The starting design is a 64-residue helical minibinder that lays its first helix across an HPt domain-containing protein from Sphingobacterium, with its second and third helices adding contacts alongside. All structures and binding effects here are computed predictions, and experiments might show something different.

Target sequence: MNHIDIELINQNMFDSHELIKQFVSMYLIQTPVDLDKLRQALVEGDLQKIGDTAHHIKPTMDYIGAFHLKEKFEELETNSKNEASLDSLRATFGVIDIEMKELLFELEQYEKTI

Starting design: DEEDEKRFARLAYFFSEYYDIDDAIAILRRIIDDLGREEDGNGPKTGSQKEILRRLLRWFKERQ

This is the structural model for those sequences.
């Protein structure tokens, strides 16, 4: 696993099988929706929405130990609030998009084992 | 203790973000009931987890 920390997920969920299932299921359902909102905000050039959506996604990375991605969402939030160019914000999201696809694939494989 | 407070805070945030209060309460009740069925031989650790989850259930019920 390159992006997720299975042992941290288990610890955060008190090693509860049902809680782990609820968390993983909801994360897999909701995170693509949130990423689509962020993607649309970047297409529209809506700096407020870019920052707000990045802020919302950022703490969810702590649940699964994806601290490197948390930093990238923090960068996106901060730079949108400082009115960085849309080209630079879109470039940062390009990296986020690739890494989040890898993370979600890892989590999908993990879901099959629980 | 301090680790249990961090876990409590993370779970409170997780349920607040992904569920309505009523749904969070229903899920927590189910999990607590499931942990109750696992007693015997596993005693103290399961009891501590159950107590944290009951505290979380109270936290959401107070906010209904």
């Amino acid at each position: 696993m390159n992006h997720i920390d299975i042992e941290l997920i288990n610890q955060n969920m008190f090693d509860s099988h049902e809680l782990i299932k609820q968390f993983v299921s909801m994360y897999l359902i909701q995170t693509p929706v949130d990423l689509d909102k962020l993607r649309q905000a970047l297409v529209e050039g809506d700096l407020q929405k870019i920052g707000d959506t990045a802020h919302h996604i950022k703490p969810t990375m702590d649940y699964i130990g994806a601290f490197h991605l948390k930093e990238k969402f923090e960068e996106l939030e901060t730079n949108s609030k400082n009115e960085a160019s849309l080209d630079s914000l879109r470039a940062t999201f390009g990296v986020i998009d690739i890494e989040m696809k890898e993370l979600l694939f890892e989590l999908e494989q993990y879901e099959k084992t629980i | 203790d301090e680790e249990d407070e961090k876990r409590f805070a993370r779970l409170a945030y997780f349920f607040s973000e992904y569920y309505d209060i009523d749904d969070a309460i229903a899920i927590l009740r189910r999990i607590i009931d499931d942990l109750g069925r696992e007693e015997d031989g596993n005693g103290p650790k399961t009891g501590s987890q159950k107590e944290i989850l009951r505290r979380l259930l109270r936290w959401f019920k107070e906010r209904q």

On the binder's first helix, F14 rests against target F23 and Y63, F15 against target L19, and Y18 against target M26 and Q30. The second helix faces target E18 and Q22. The target has its own F14, in a loop, surrounded by binder R7, L11, Q49, I52 and L53. Each round makes swaps in the working design, the best one so far.

## Round 1

Problem: Does I27V+K45R show enhanced predicted affinity over the starting design?

Solution: No, comparable. Binder V27, in the second helix, is a carbon shorter than isoleucine but still meets target Q22. In the third helix, K45 only grazes target D15, and arginine finds no lasting partner. Neither swap is kept.

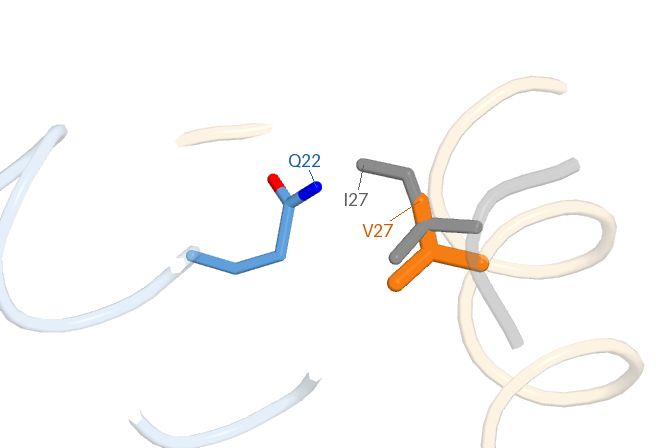
Binder I27V beside target Q22, with the old side chain in gray, the new one in orange and the target in blue. Throughout, dashed lines are the polar contacts of just the one model drawn; some don't hold up in repeat predictions, and the text doesn't count them.

## Round 2

Problem: Is F14I+Y18L+D34F a predicted improvement over the working design?

Solution: No, it's a step backward. Binder F14 and Y18 normally cover target F23, Y63, M26 and Q30, while binder D34 skims target E18. The variant cannot be placed reliably. Smaller aliphatic side chains may cover this largely hydrophobic patch less well than rings, though no swap is tested alone. All are dropped.

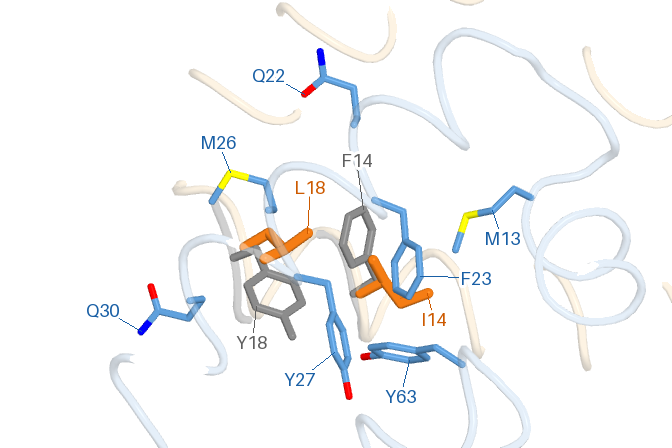
Binder Y18L and F14I, overlaid on the earlier pose, near target F23, M26, Q30 and Y63.

## Round 3

Problem: Is R30I+D34P favourable or unfavourable for predicted binding?

Solution: Neither; it looks neutral. Isoleucine cannot make binder R30's salt bridge to target E18, and proline at position 34 could strain the second helix. Both might seem costly, and without a dependable pose the tie goes unexplained. The working design stands.

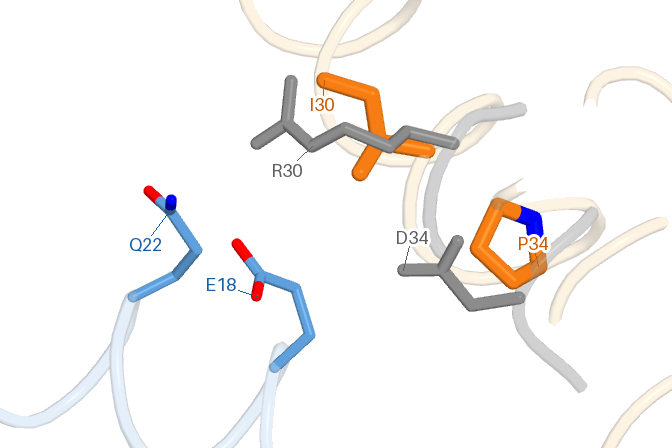
Binder R30I and D34P with target E18 and Q22.

## Round 4

Problem: Does F15V+I31V+L53K enhance modelled affinity?

Solution: No, it is diminished. These binder residues come from all three helices: F15 touches target L19, I31 touches target E18 and L19, and L53 touches target F14. The new arrangement is uncertain, but shrinking two hydrophobic side chains and charging a third plausibly loosens that cluster. The swaps are discarded.

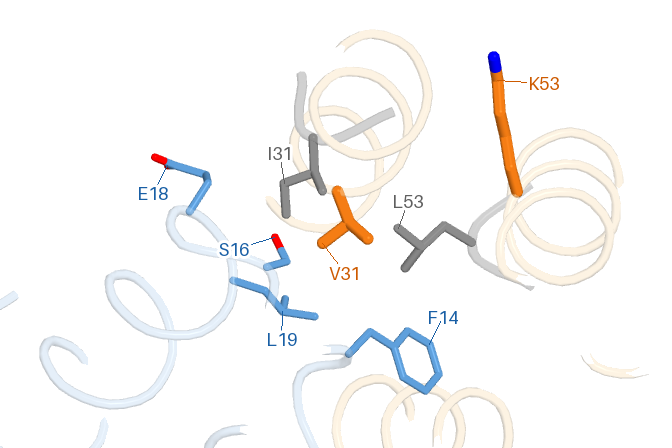
Binder I31V and L53K, overlaid on the earlier pose, with target F14, S16, E18 and L19.

## Round 5

Problem: Is D34N+I52V expected to improve binding?

Solution: No, it's on par. Binder N34 sheds a negative charge and, like aspartate, only brushes target E18. The smaller V52 still leans on target F14. With contacts so similar, little change makes sense, and the pair is set aside.

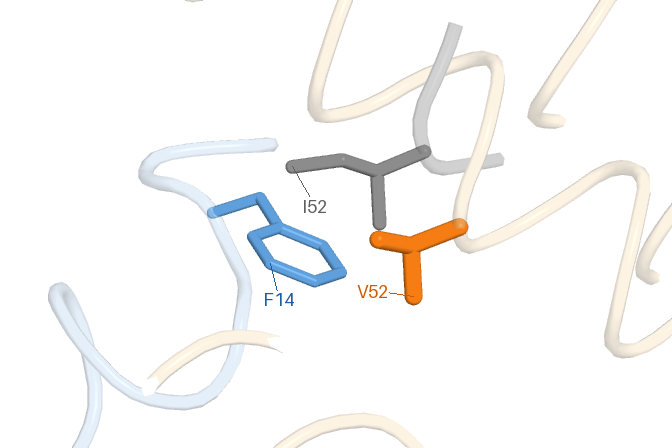
Binder I52V next to target F14.

## Round 6

Problem: Do the predictions make L11F+Q49I favourable or unfavourable?

Solution: Neither; it appears neutral. Binder L11 nestles among target M13, F14 and L19, and binder Q49 hydrogen-bonds to the backbone of target F14. Phenylalanine adds bulk, and an isoleucine side chain cannot make that bond. No trustworthy pose emerges to explain the result, and neither swap is adopted.

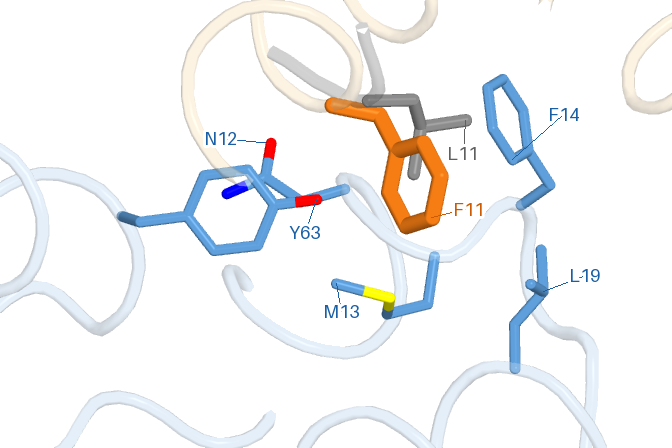
Binder L11F among target N12, M13, F14, L19 and Y63.

## Round 7

Problem: Does D34N+I52L show enhanced computed affinity?

Solution: No, comparable. Binder N34 now settles against target E18, and L52 keeps isoleucine's contact with target F14. Binder L53 trades target F14 for L19, while binder E38 comes near the similarly charged target E18. These shifts may offset one another. The working design is unchanged.

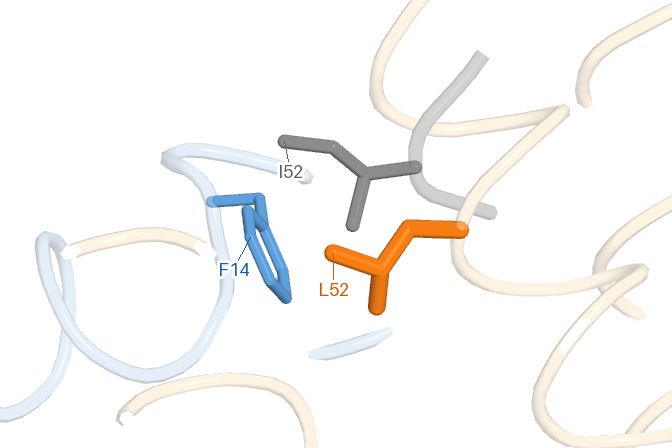
Binder I52L next to target F14.

## Round 8

Problem: Is R7F+Y13L an improvement in predicted binding?

Solution: No, it's on par. In the first helix, F7 stays against target F14 but loses arginine's hydrogen bond to the target Q11 backbone. Binder L13 gives up tyrosine's contact with target P59 and just reaches Y63, which binder F14 no longer packs against. The contacts do not explain why these losses are tolerated. Neither swap is kept.

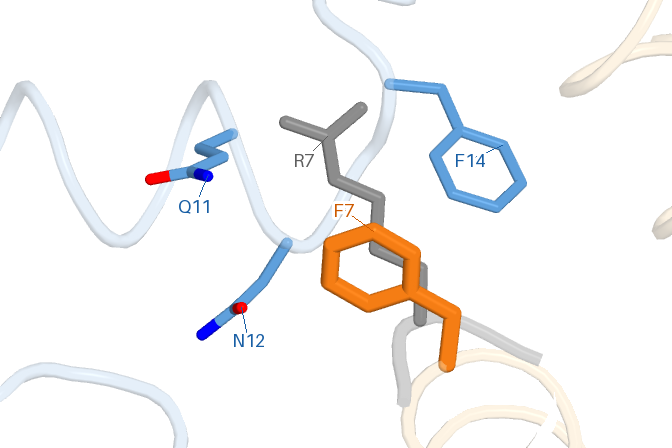
Binder R7F with target Q11, N12 and F14.

## Round 9

Problem: Is D34Y+Q49V favourable or unfavourable for modelled binding?

Solution: Unfavourable. Valine cannot reproduce binder Q49's hydrogen bond to the target F14 backbone, and tyrosine puts a large ring where aspartate skimmed target E18. The variant's placement is unresolved. Since Q49 is also replaced in the neutral round 6, the missing bond alone is a doubtful explanation. Both swaps are dropped.

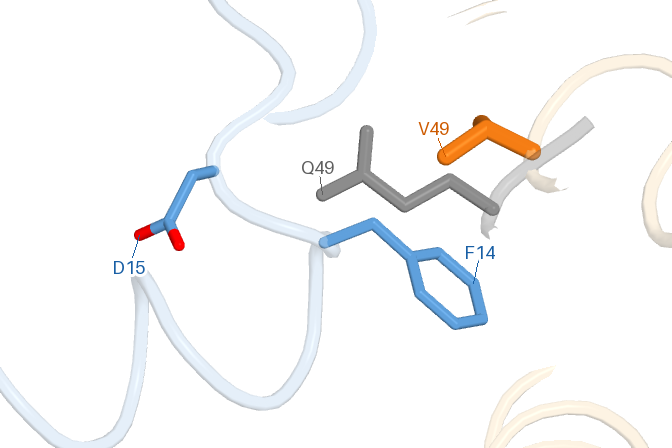
Binder Q49V beside target F14 and D15.

## Round 10

Problem: Does L35I+I52V enhance predicted affinity?

Solution: Yes, it is enhanced. Binder L35, in a loop, has no stable target contact, whereas I35 lightly touches target S16. Binder V52 stays on target F14, and binder L53 leaves it. I52V brings no gain with D34N in round 5, which hints at a role for L35I or the pairing, but the contacts offer little explanation. Both swaps enter the working design.

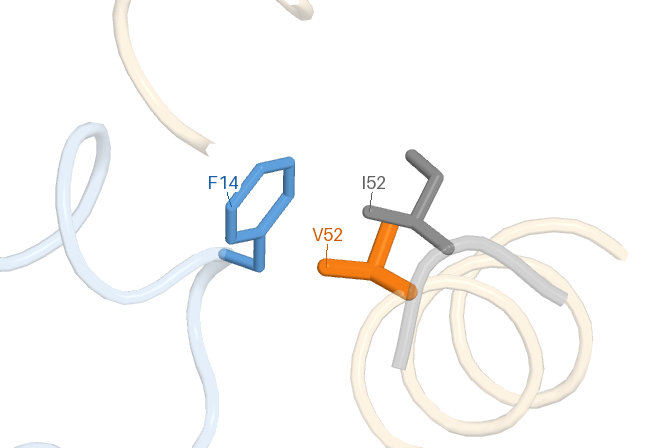
Binder I52V with target F14.

## Round 11

Problem: Is R7I+I27A a predicted improvement over the new working design?

Solution: No, it's a step backward. Binder R7 bonds to the target Q11 backbone and lies along target N12 and F14, while binder I27 meets target Q22. The variant has no reliable pose. Phenylalanine at 7 and valine at 27 appear in neutral variants, so the trouble may be the shorter reach of isoleucine, alanine or both. Neither is retained.

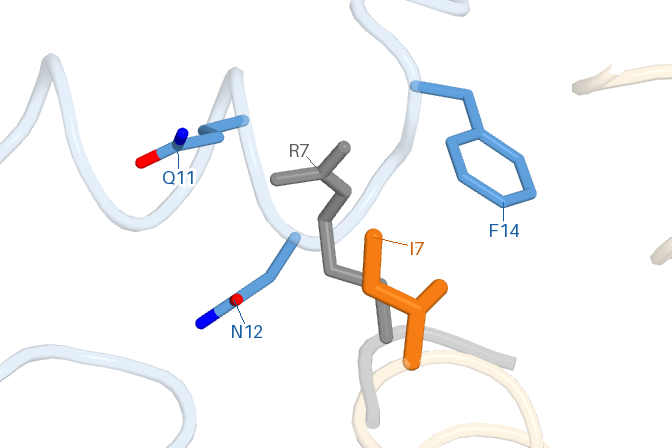
Binder R7I with target Q11, N12 and F14.

## Round 12

Problem: Is R10M+E17R favourable or unfavourable for computed binding?

Solution: Favourable. On the first helix, M10 exchanges arginine's hydrogen bond to target N12 for packing against target N12 and M13, and still touches Y63. Binder R17 loses glutamate's hydrogen bond to target H56 but stays against it and forms a salt bridge with target D34.

Binder Y18 also bonds to that aspartate, while binder F14 loses its packing and backbone bond to target Y63. A flexible nonpolar chain at 10 and a positive charge at 17 may suit these neighbours better. Both are carried forward.

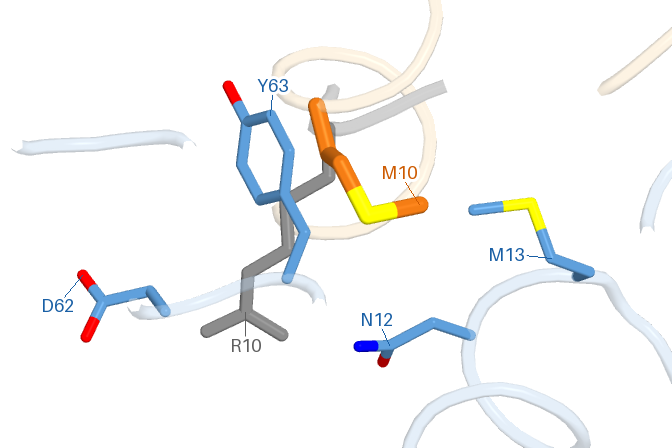
Binder R10M among target N12, M13, D62 and Y63.

## Round 13

Problem: Does F8M+E39H show enhanced modelled affinity?

Solution: Yes, enhanced. Binder F8 has no regular target partner, while M8 grazes target F14. Loop position 39 makes no lasting contact as either residue. Elsewhere, binder R7 gains packing with target Q11, and binder F14 returns to target Y63, so the benefit may be indirect. The working design takes both swaps.

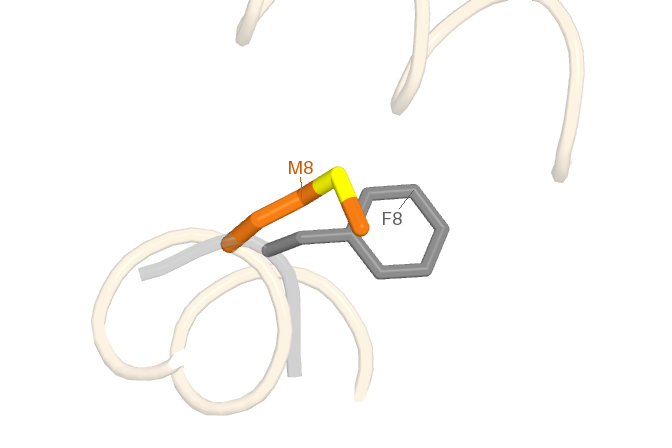
Binder F8M, with no target residue near enough to draw.

## Round 14

Problem: Is D4Q+D34E expected to improve binding?

Solution: No, it's on par. Binder Q4 touches target F14 as aspartate does. The longer binder E34 rests against target E18, but still pairs like charges. Binder M10 reaches target D62 and binder R30 bonds to target Q22, while binder R7 loses its bond to the target Q11 backbone. Gains and losses seem to cancel, and the swaps are left behind.

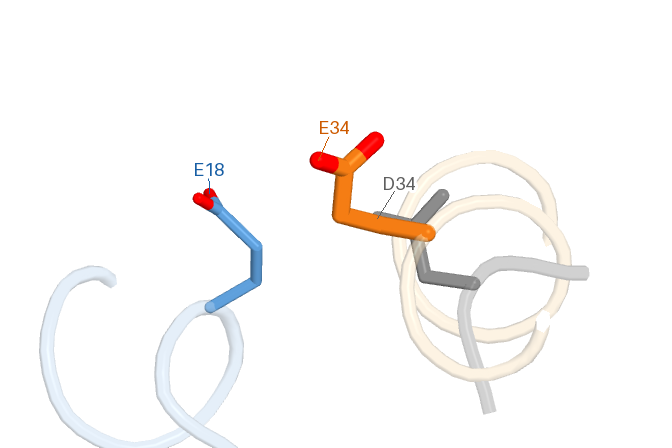
Binder D34E beside target E18.

## Round 15

Problem: Is R7K+L11V+Y13E predicted to be favourable or unfavourable?

Solution: Neither; it looks neutral. Binder K7 preserves arginine's bond to the target Q11 backbone, and V11 preserves leucine's contacts with target M13, F14 and L19. Binder E13 hydrogen-bonds to target Y63, giving up tyrosine's contacts with target P59 and the H56 backbone.

Binder R17 now bonds to target H56 and touches T60, but it and binder Y18 both let go of target D34. This looks like an even exchange, and the working design stays as it is.

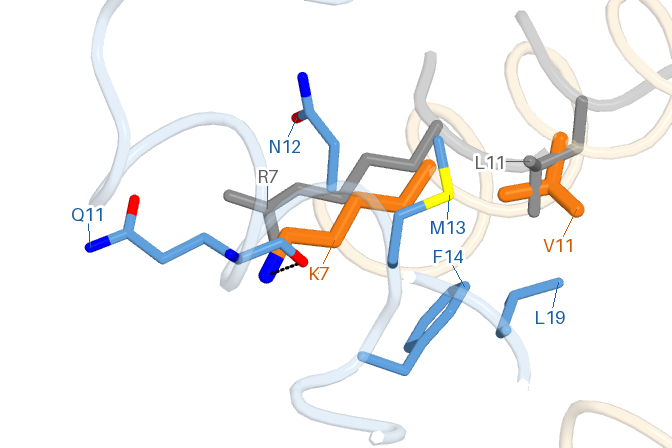
Binder R7K and L11V with target Q11, N12, M13, F14 and L19.

## Round 16

Problem: Does Y13E+D34G enhance computed affinity?

Solution: Yes, it is enhanced. Binder E13 again bonds to target Y63, and binder R17 takes over tyrosine's bond to the target H56 backbone while also bonding to its side chain. Binder M10 gains target D62. The links to target D34 disappear, as does binder Y19's bond to the target Q22 backbone.

Glycine at binder position 34 removes a negative charge near target E18. Reduced repulsion may help here, although earlier variants with uncharged residues at 34 bring no gain alongside their other swaps. Both swaps are kept.

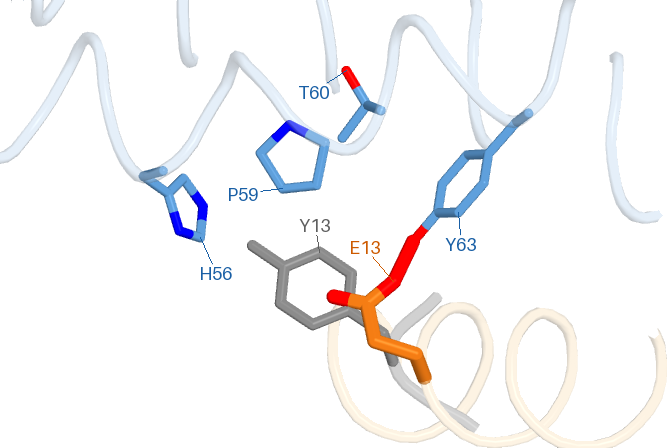
Binder Y13E near target H56, P59, T60 and Y63.

## Round 17

Problem: Is R7K+L11V+S48H a predicted improvement over the working design?

Solution: Yes, an improvement. Binder K7 restores the bond to the target Q11 backbone, which R7 lacks in this working design. Binder V11 holds target M13 and L19 but releases target F14, which H48 in the third helix now brushes, where serine has no steady contact. Binder Y19 gains packing with target Q22 as binder I31 loses it.

R7K and L11V belong to a neutral set in round 15, so H48 or the changed surroundings may make the difference. All three are adopted.

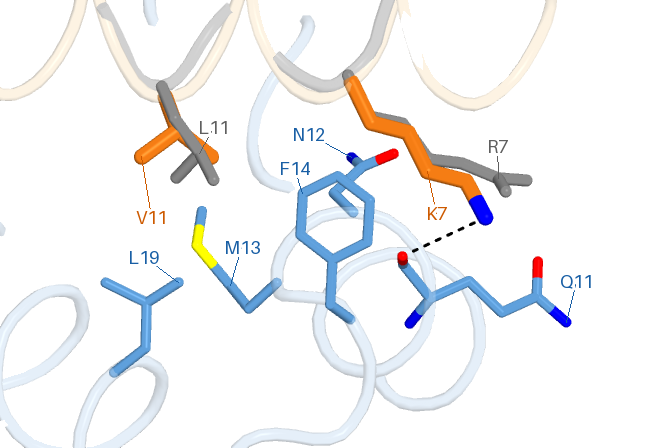
Binder R7K and L11V beside target Q11, N12, M13, F14 and L19.

## What this target wants

Round 17 gives the best design overall, predicted to bind far better than the start. It carries R7K+F8M+R10M+L11V+Y13E+E17R+D34G+L35I+E39H+S48H+I52V.

Final design: DEEDEKKMAMVAEFFSRYYDIDDAIAILRRIIDGIGREHDGNGPKTGHQKEVLRRLLRWFKERQ

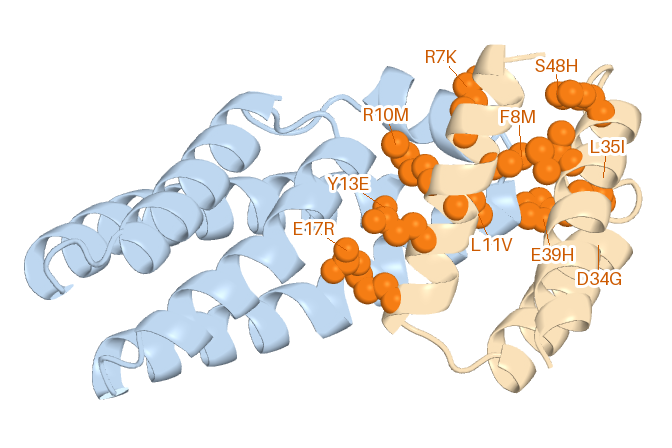
The whole final complex, with the target pale blue, the binder pale orange and side chains that differ from the start as orange spheres.

The final interface is modelled with confidence, but every swap arrives with others, so preferences at single positions remain inferences.

The predictions favour an aromatic centre, with binder F14, F15, Y18 and Y19 covering target L19, F23, M26 and Y63. Aliphatic side chains at binder 11, 27 and 31 support it. Target F14 is best met by a cradle, here binder D4, K7, M8, Q49 and V52, with the long hydrogen-bonding side chains at 7 and 49 reaching the target backbone.

Around target H56 and Y63, the predictions favour a binder combining methionine at 10, glutamate at 13 and arginine at 17. Near target E18, the best design has glycine at 34 and a salt bridge from R30, though that bridge appears dispensable in round 3.

The predictions argue against replacing the rings at binder 14 and 18 together, trimming 15 and 31 while charging 53, or shortening both 7 and 27. Both variants with an aromatic ring at binder 34 also fare worse, so that is a choice to treat with caution.